# Minibinder mutations at the interface with a DUF2524 family protein

The target was a DUF2524 family protein from Bacillales.

Target sequence: MDFKIINERQIILQLAMQEAYKKRDECQRDFDDLDNKISIMTADGCSLPDKDKVVESMLYLKECRDGWQETIDHIRQWQDELKS

Starting binder sequence: MSPRERRRRMIERIVRRIIRKALKVLRGGGSVSETVDTVARELSKVTRRERREIMRILPFMFREISDEDEREVLFIILIVLAAIEFAEEAEEN

Predicted complex (target, then binder):
């Protein structure tokens, strides 16, 4: 494989890794914010239907976060393959 | 099929169309730079809302797609989406 092509692929993978980390961390922060909101709503005695909406959003964010983590793991595998 | 599921499948079709066009360049001997340019042109043709929706489904598409060239194009889509969003945010202040 041409050195120029290998270097370009490594740069793409590094940039994709950086963006995937950013997106994973955004999902985690949004999840944590809603988790805190649930604690406040519980202390205020808010109804179950209102809390269920927040929990549904948290489940979606968890799934997105986990998807980005899987993406990060795949990028690492490919980076390792390029080194060998 | 629910309206939400129908919308998701529409967005997936947009992504797969972009992948097909970019693969023609990549597999036809085009450079990485030419492949990036193709992705950028295709992503500029859709709305900002559609680009946000594409970003949301990317991690699930990475899960579904096993072909290495298609995965490389998905990484390029991710990078270009981020660049376009950065530029649009800069225009908003």
């Amino acid at each position: 494989m041409d050195f120029k092509i290998i270097n370009e692929r490594q740069i793409i993978l590094q940039l994709a890794m950086q963006e995937a980390y950013k997106k994973r961390d955004e999902c985690q922060r949004d999840f944590d914010d809603l988790d805190n909101k649930i604690s406040i709503m519980t202390a205020d005695g808010c109804s179950l239907p209102d809390k269920d909406k927040v929990v549904e959003s948290m489940l979606y964010l968890k799934e997105c976060r986990d998807g980005w983590q899987e993406t990060i793991d795949h990028i690492r595998q490919w980076q390792d393959e390029l080194k060998s | 099929m629910s309206p939400r599921e129908r919308r998701r499948r529409m967005i997936e079709r947009i992504v797969r169309r972009i992948i097909r066009k970019a693969l023609k360049v990549l597999r036809g001997g085009g450079s990485v730079s030419e492949t990036v340019d193709t992705v950028a042109r295709e992503l500029s043709k859709v709305t900002r809302r559609e680009r946000r929706e594409i970003m949301r489904i990317l991690p699930f598409m990475f899960r579904e797609i096993s072909d290495e060239d298609e995965r490389e194009v998905l990484f390029i889509i991710l990078i270009v989406l981020a660049a376009i969003e950065f530029a649009e945010e800069a225009e908003e202040n």

Nothing here was measured in the laboratory: every structure and every effect on binding was predicted by computation.

## Binder helix 3 and its neighbours

The first mutant of the starting design, which served as the initial reference, carried L58V in binder helix 3. L58 had only grazed target W68. Predicted binding was much weaker, and the binder could not be placed reliably on the target. So slight a contact did not explain the loss, although valine, which branches close to the backbone, generally suits a helix less well than leucine.

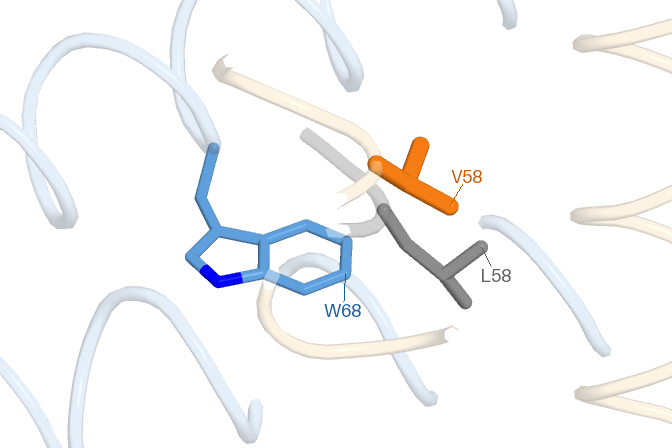
L58V beside target W68, with the old side chain in gray, the new one in orange and the target in blue. Dashes in these pictures mark polar contacts in a single prediction; some don't hold up in repeat predictions, and the text doesn't count them.

P59W and F60Y in helix 3 were combined with F75L in helix 4. P59 had rested on target G67 and W68, F60 on target E63 and C64, and F75 among target L13, A16, I75 and W78. This mutant had far weaker predicted binding and no dependable pose. Tryptophan may have been too bulky for the proline's place, but the three effects could not be separated.

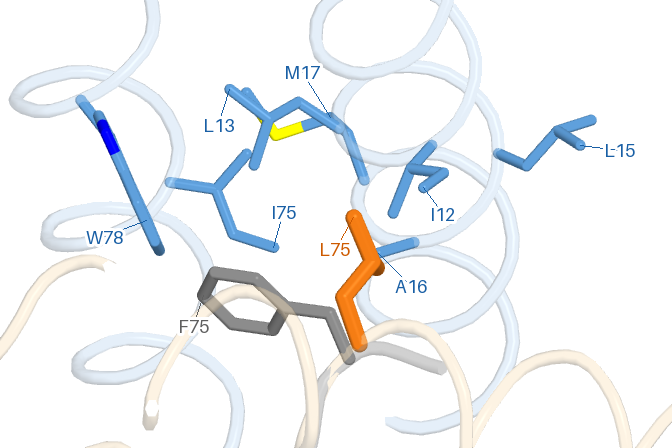
F75L, overlaid on the reference pose, among target L13, A16, I75 and W78.

V36A and I79V each trimmed a hydrophobic side chain. V36, in helix 2, had no consistent target contact, whereas I79, in helix 4, lay against target I12, L15 and A16. Predicted binding weakened, and the arrangement of the complex became uncertain. Valine may have covered that nonpolar patch less fully, or alanine may have loosened the binder's own packing.

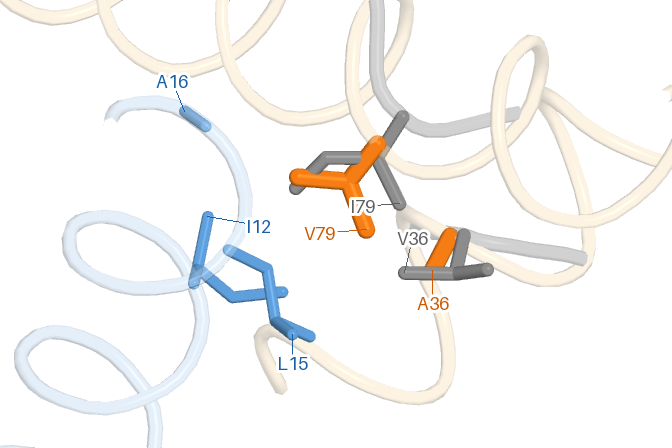
I79V and V36A, shown with target I12, L15 and A16.

Another mutant paired R56W with F62T, both in helix 3. R56 had brushed target Y60, and F62 had leaned on target T71. The pair gave weaker predicted binding, with no trustworthy placement. Removing the ring at position 62 was a plausible cause, though the added bulk at 56 could also have contributed.

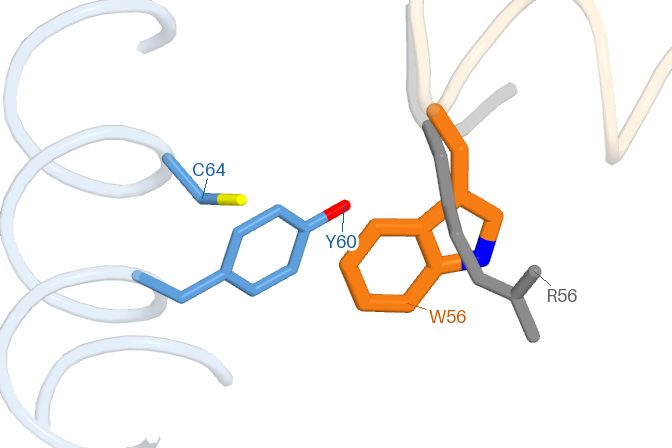
R56W near target Y60 and C64.

P59L changed only the proline that sat against target G67 and W68. Predicted binding became much weaker, and no reliable complex emerged. Glycine has no side chain, so a neighbouring helix can approach it closely. The compact proline ring probably suited that close approach better than a projecting leucine, even though leucine is ordinarily the better helix former.

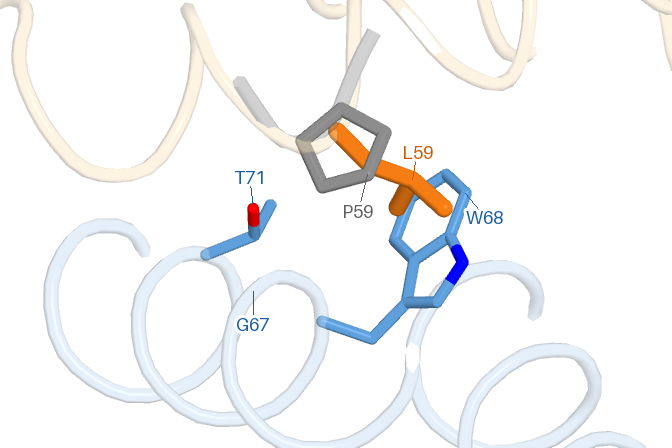
P59L, overlaid on the reference pose, with target G67, W68 and T71.

## Binder helix 4 and the surrounding contacts

R71Q and F86E were made together in helix 4, still on the starting design. R71 had lain against target H74, while F86 had no persistent partner on the target. Predicted binding was much stronger, and this mutant became the reference. Q71 formed a hydrogen bond to target W78, and E86 lightly touched target K22. Unlike arginine, glutamine can accept a side-chain hydrogen bond from the tryptophan ring NH, and glutamate may have suited an edge position near lysine better than phenylalanine did. Neither mutation could be credited alone.

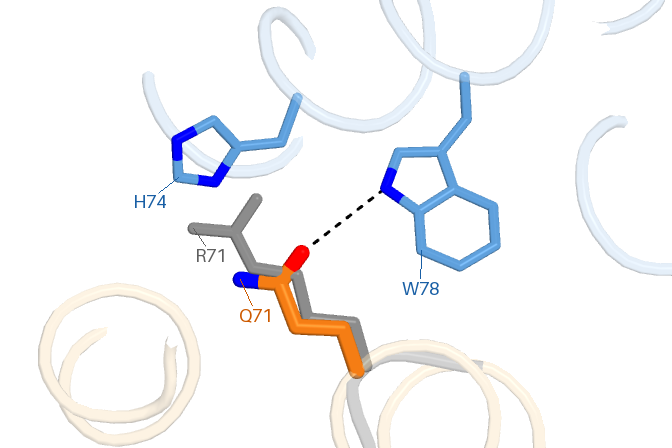
R71Q with target H74 and W78.

M55Y in helix 3 came with E68M and I79M in helix 4. M55 had contacted target K23 and W68, E68 had met target W78, and I79 had covered target I12, L15 and A16. The result was far weaker predicted binding. The binder shifted, and none of the new residues held a steady contact. Binder Q71 also lost its hydrogen bond to target W78, and binder F75 left target A16. The damage thus reached unmutated positions, although which mutation displaced the binder remained unclear.

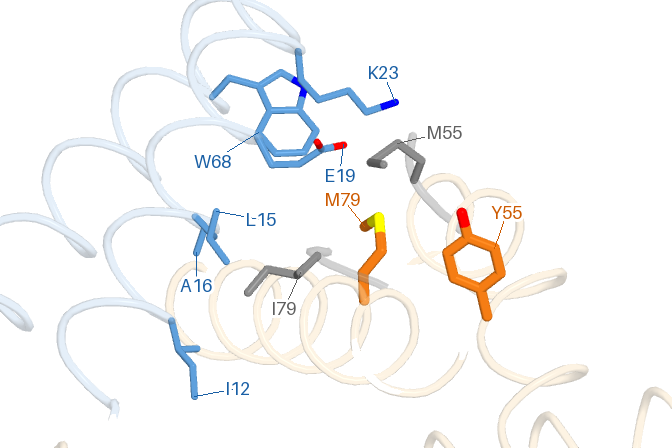
I79M and M55Y with target I12, L15, A16, K23 and W68.

E72V and I79F altered two helix 4 contacts. E72 had pressed against target R9 and W78, forming a salt bridge with the arginine, and I79 had occupied the target's I12, L15 and A16 patch. Predicted binding was far weaker, leaving the pose unresolved. The ring may have crowded that patch, or valine may have been too short to replace the glutamate's contacts.

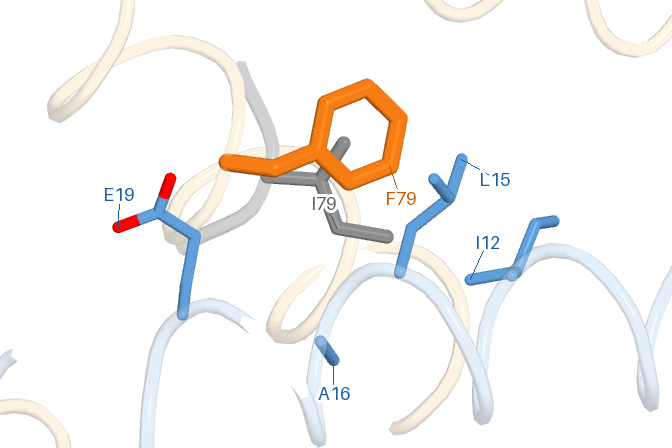
I79F facing target I12, L15, A16 and E19.

## Around target G67 and I12

P59I placed isoleucine where the helix 3 proline had met target G67 and W68. The mutation made predicted binding much weaker. Yet I59 retained both partners and also reached target C64, so touching more of the target did not imply a better fit. As with leucine, the larger side chain may have hindered close approach, or the backbone may have needed the shape that proline imposed.

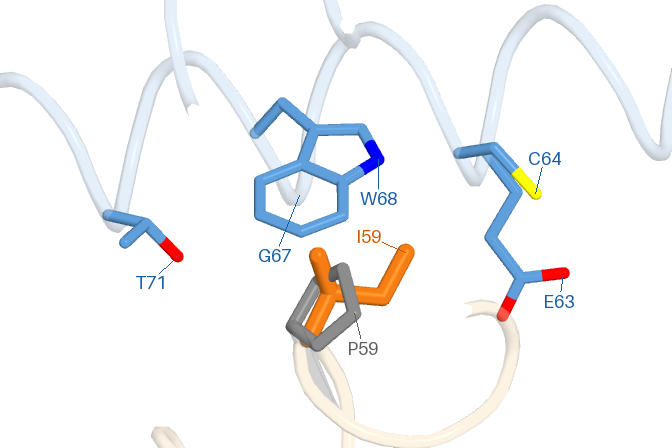
P59I against target C64, G67 and W68.

V32R in helix 2 was paired with E72A in helix 4. V32 had nestled against target E8 and I12, and E72 against target R9 and W78. Much weaker predicted binding followed, without a credible pose. Any attraction between the new arginine and target E8 evidently did not compensate. A long charged group beside target I12, the shortening of residue 72, or both could have been responsible.

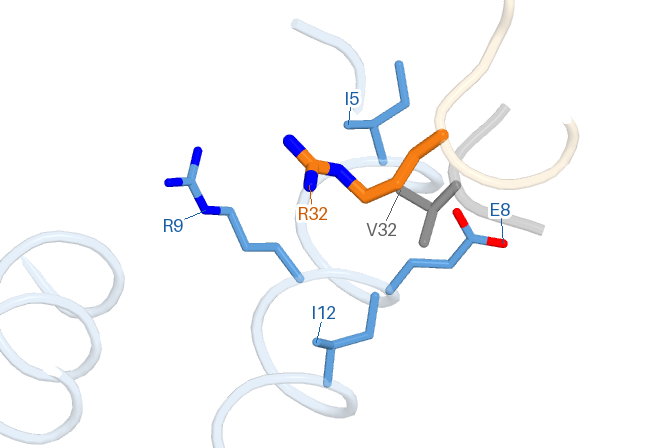
V32R near target I5, E8, R9 and I12.

I76W enlarged a helix 4 residue that had rested on target I12. Predicted binding was far weaker than for the reference, and the binder's position could not be established. Binder V32 and I79 also converged on that isoleucine, so there was probably little room for tryptophan's rigid double ring.

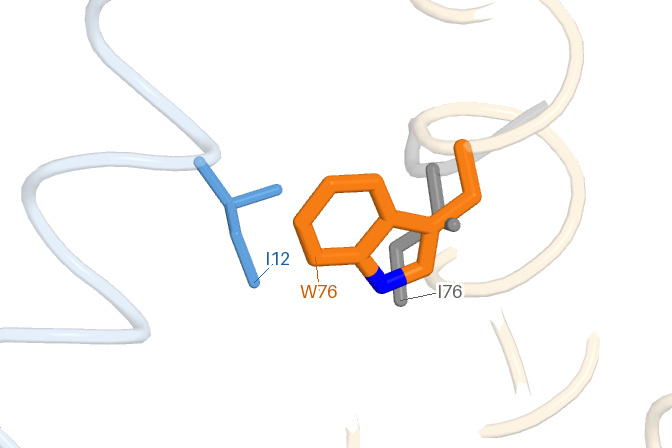
I76W next to target I12.

## Target R9 and W78, and the interface edges

E72F replaced the helix 4 glutamate that had contacted target W78 and formed a salt bridge with target R9. Predicted binding grew stronger, and the mutation joined R71Q and F86E in the reference. F72 gave up the salt bridge but kept both neighbours and added target I12. A phenyl ring can lie against tryptophan, isoleucine and the hydrocarbon portion of arginine, and this packing apparently outweighed the lost charge pair.

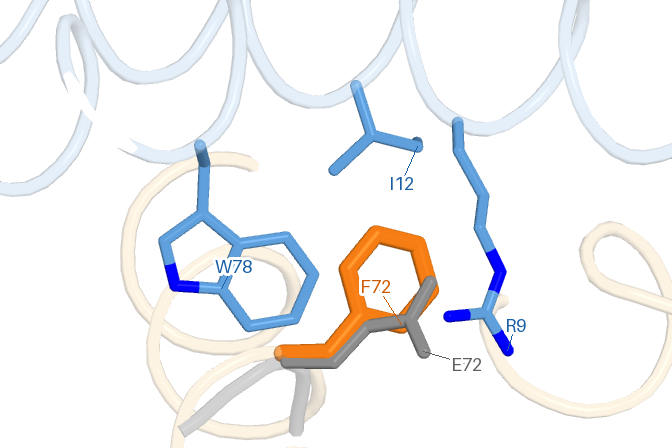
E72F among target R9, I12 and W78.

R56Q removed a positive charge from helix 3, where arginine had made only glancing contact with target Y60. Predicted binding was essentially unchanged, so the reference stayed. Q56 touched the tyrosine just as lightly, suggesting that the charge there contributed little.

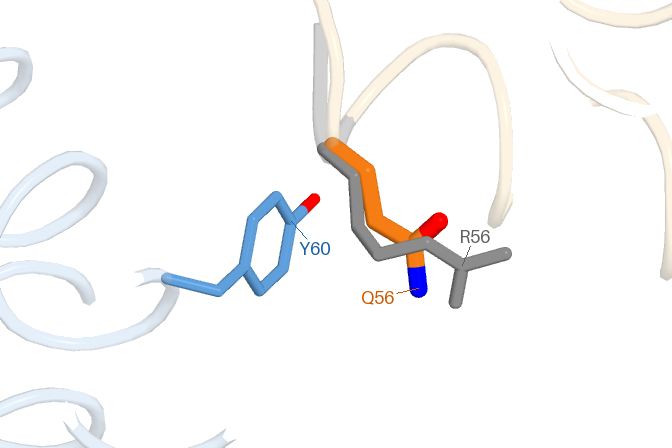
R56Q beside target Y60.

A82G removed the helix 4 methyl group that had sat against target E19. There was little change in predicted binding, and the mutation was not kept. G82 only skimmed E19, while binder E85 came near that like charge and formed a salt bridge with target K23. Binder Q71 exchanged its hydrogen bond to target W78 for packing, and binder F60 lost contact with target E63. These gains and losses may have cancelled.

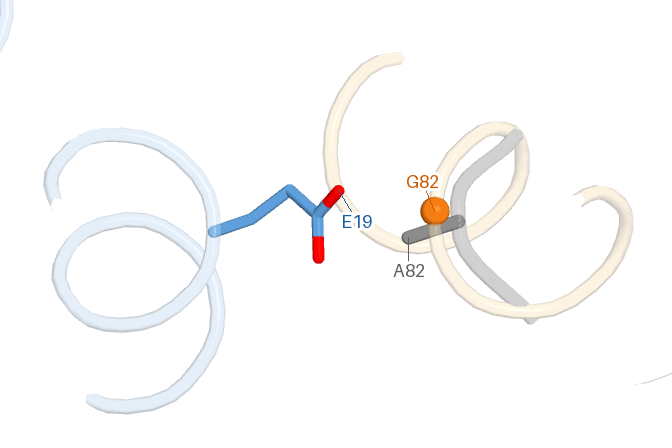
A82G opposite target E19.

F72S put a small polar residue in place of the ring that had spanned target R9, I12 and W78. Predicted binding weakened sharply. S72 scarcely reached W78, and binder Q71 lost its hydrogen bond to that tryptophan. Serine offered neither glutamate's salt bridge nor phenylalanine's broad nonpolar surface, which probably left this site underfilled.

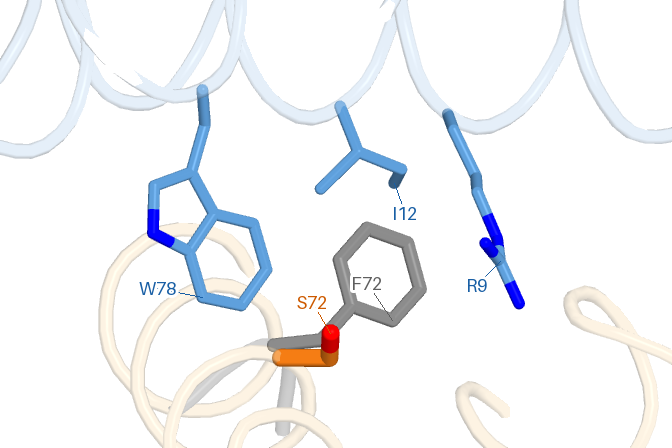
F72S with target R9, I12 and W78.

## From target Y60 to W78

R56Q and F62Y in helix 3 were combined with F75L in helix 4. R56 had grazed target Y60, F62 had rested on target T71, and F75 had sat among target L13, A16, I75 and W78. Together they gave stronger predicted binding, and all three entered the reference.

Y62 kept target T71 and gained packing and a hydrogen bond with target H74. L75 retained target A16, I75 and W78 but not L13, and Q56 still brushed target Y60. Binder Q71 now lay against target W78, having lost hydrogen bonds to it and to target H74. Since R56Q alone had been neutral, the tyrosine hydroxyl or the leucine's fit probably mattered more, though neither was isolated. F75L's presence here also suggested that its companions had caused the earlier triple mutant's loss.

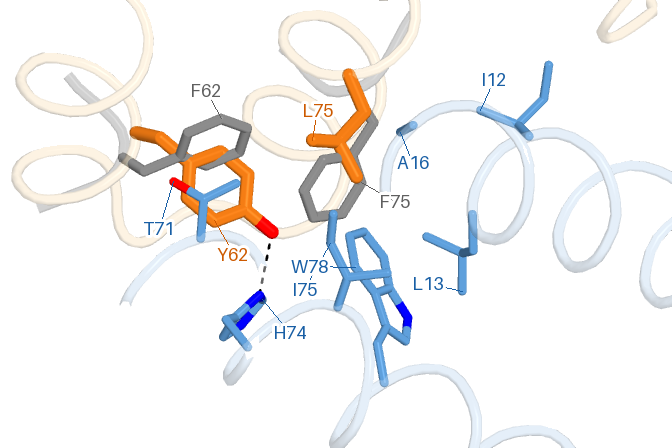
F75L and F62Y with target A16, T71, H74, I75 and W78.

P59R introduced a long, charged side chain where proline had faced target G67 and W68. Binding was predicted to be weaker. R59 kept those contacts and reached target C64, while neighbouring binder F60 lost its contact with that cysteine. Like leucine and isoleucine, arginine seemed unable to reproduce the proline's compact fit or backbone shape.

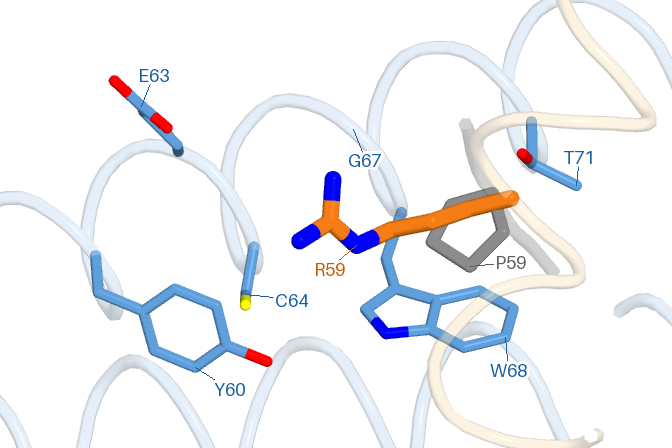
P59R alongside target C64, G67 and W68.

D69E lengthened a helix 4 acid that had formed a salt bridge with target R9. Predicted binding stayed about level, and aspartate was retained. E69 made no lasting target contact, so the bridge appeared dispensable, as charge pairs exposed to water often are.

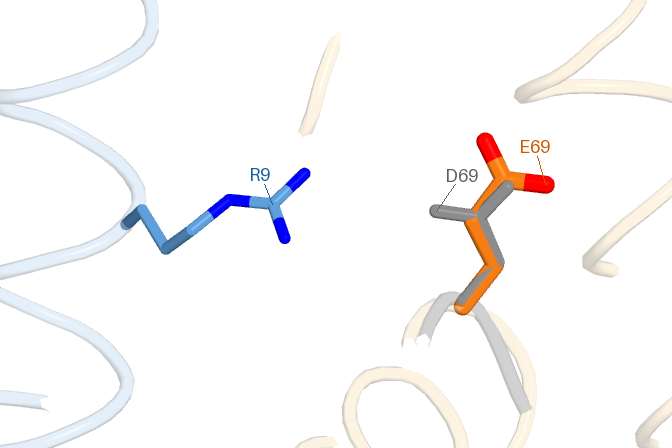
D69E near target R9.

F60Q and F72L replaced two aromatic residues. F60, in helix 3, had covered target E63 and C64, and F72, in helix 4, had met target R9, I12 and W78. Predicted binding was comparable to that of the reference, which was kept. Q60 had no regular contact, whereas L72 preserved all the ring's partners. This suggested that position 60 contributed modestly and that a sizeable aliphatic side chain could serve at 72, although opposing effects could have been hidden.

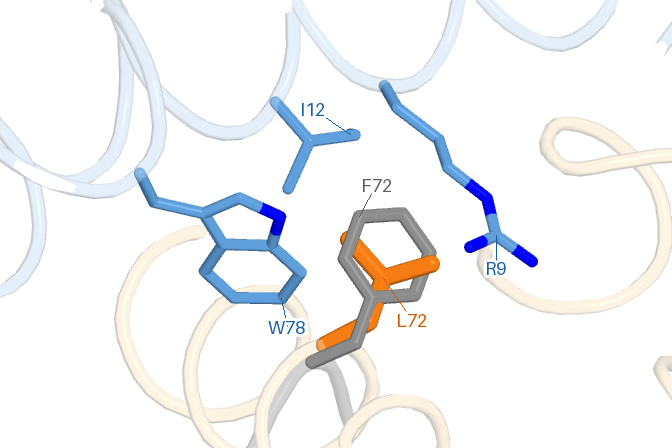
F72L among target R9, I12 and W78.

## The interface as a whole

The best design carried R56Q, F62Y, R71Q, E72F, F75L and F86E. Its predicted binding was much stronger than that of the starting design, and its interface was modelled with confidence.

Best binder sequence: MSPRERRRRMIERIVRRIIRKALKVLRGGGSVSETVDTVARELSKVTRRERREIMQILPFMYREISDEDEQFVLLIILIVLAAIEEAEEAEEN

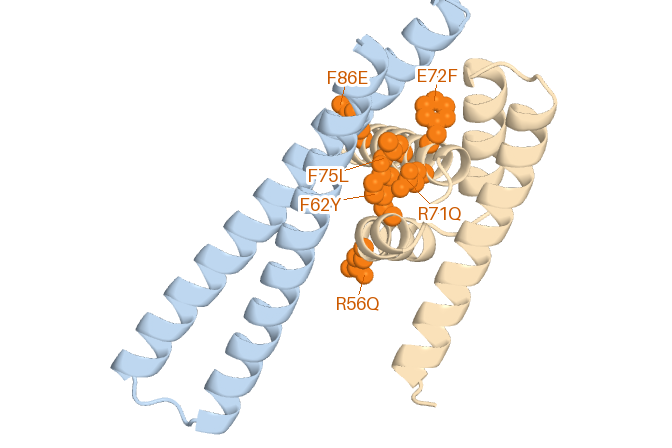
The whole complex, with the target in pale blue, the binder in pale orange and side chains differing from the start as orange spheres.

The predictions favored a closely fitted hydrophobic face on binder helix 4. Position 72 did best with a substantial nonpolar residue, phenylalanine or probably leucine, against target R9, I12 and W78. Binder L75, I76, L78 and I79, joined by V32 from helix 2, covered the surface around target I12 and A16. On helix 3, the predictions favored keeping L58 and the compact P59 near target W68, which binder M55 also contacted.

Among polar residues, the favored combinations placed binder Y62 at target H74, binder Q71 at target W78 and glutamate at binder position 86, though none was tested alone. Binder R63 paired with target E70 but, like binder L78, was never varied. Binder positions 56, 60, 69 and 82 accepted some substitutions with little predicted effect.

The clearest changes to avoid in the binder were valine at 58, larger replacements for P59, serine at 72 and tryptophan at 76. Every mutant that altered binder V32, M55 or I79 also had weaker predicted binding, always alongside other mutations, so the predictions more tentatively favored keeping those medium-sized hydrophobic side chains.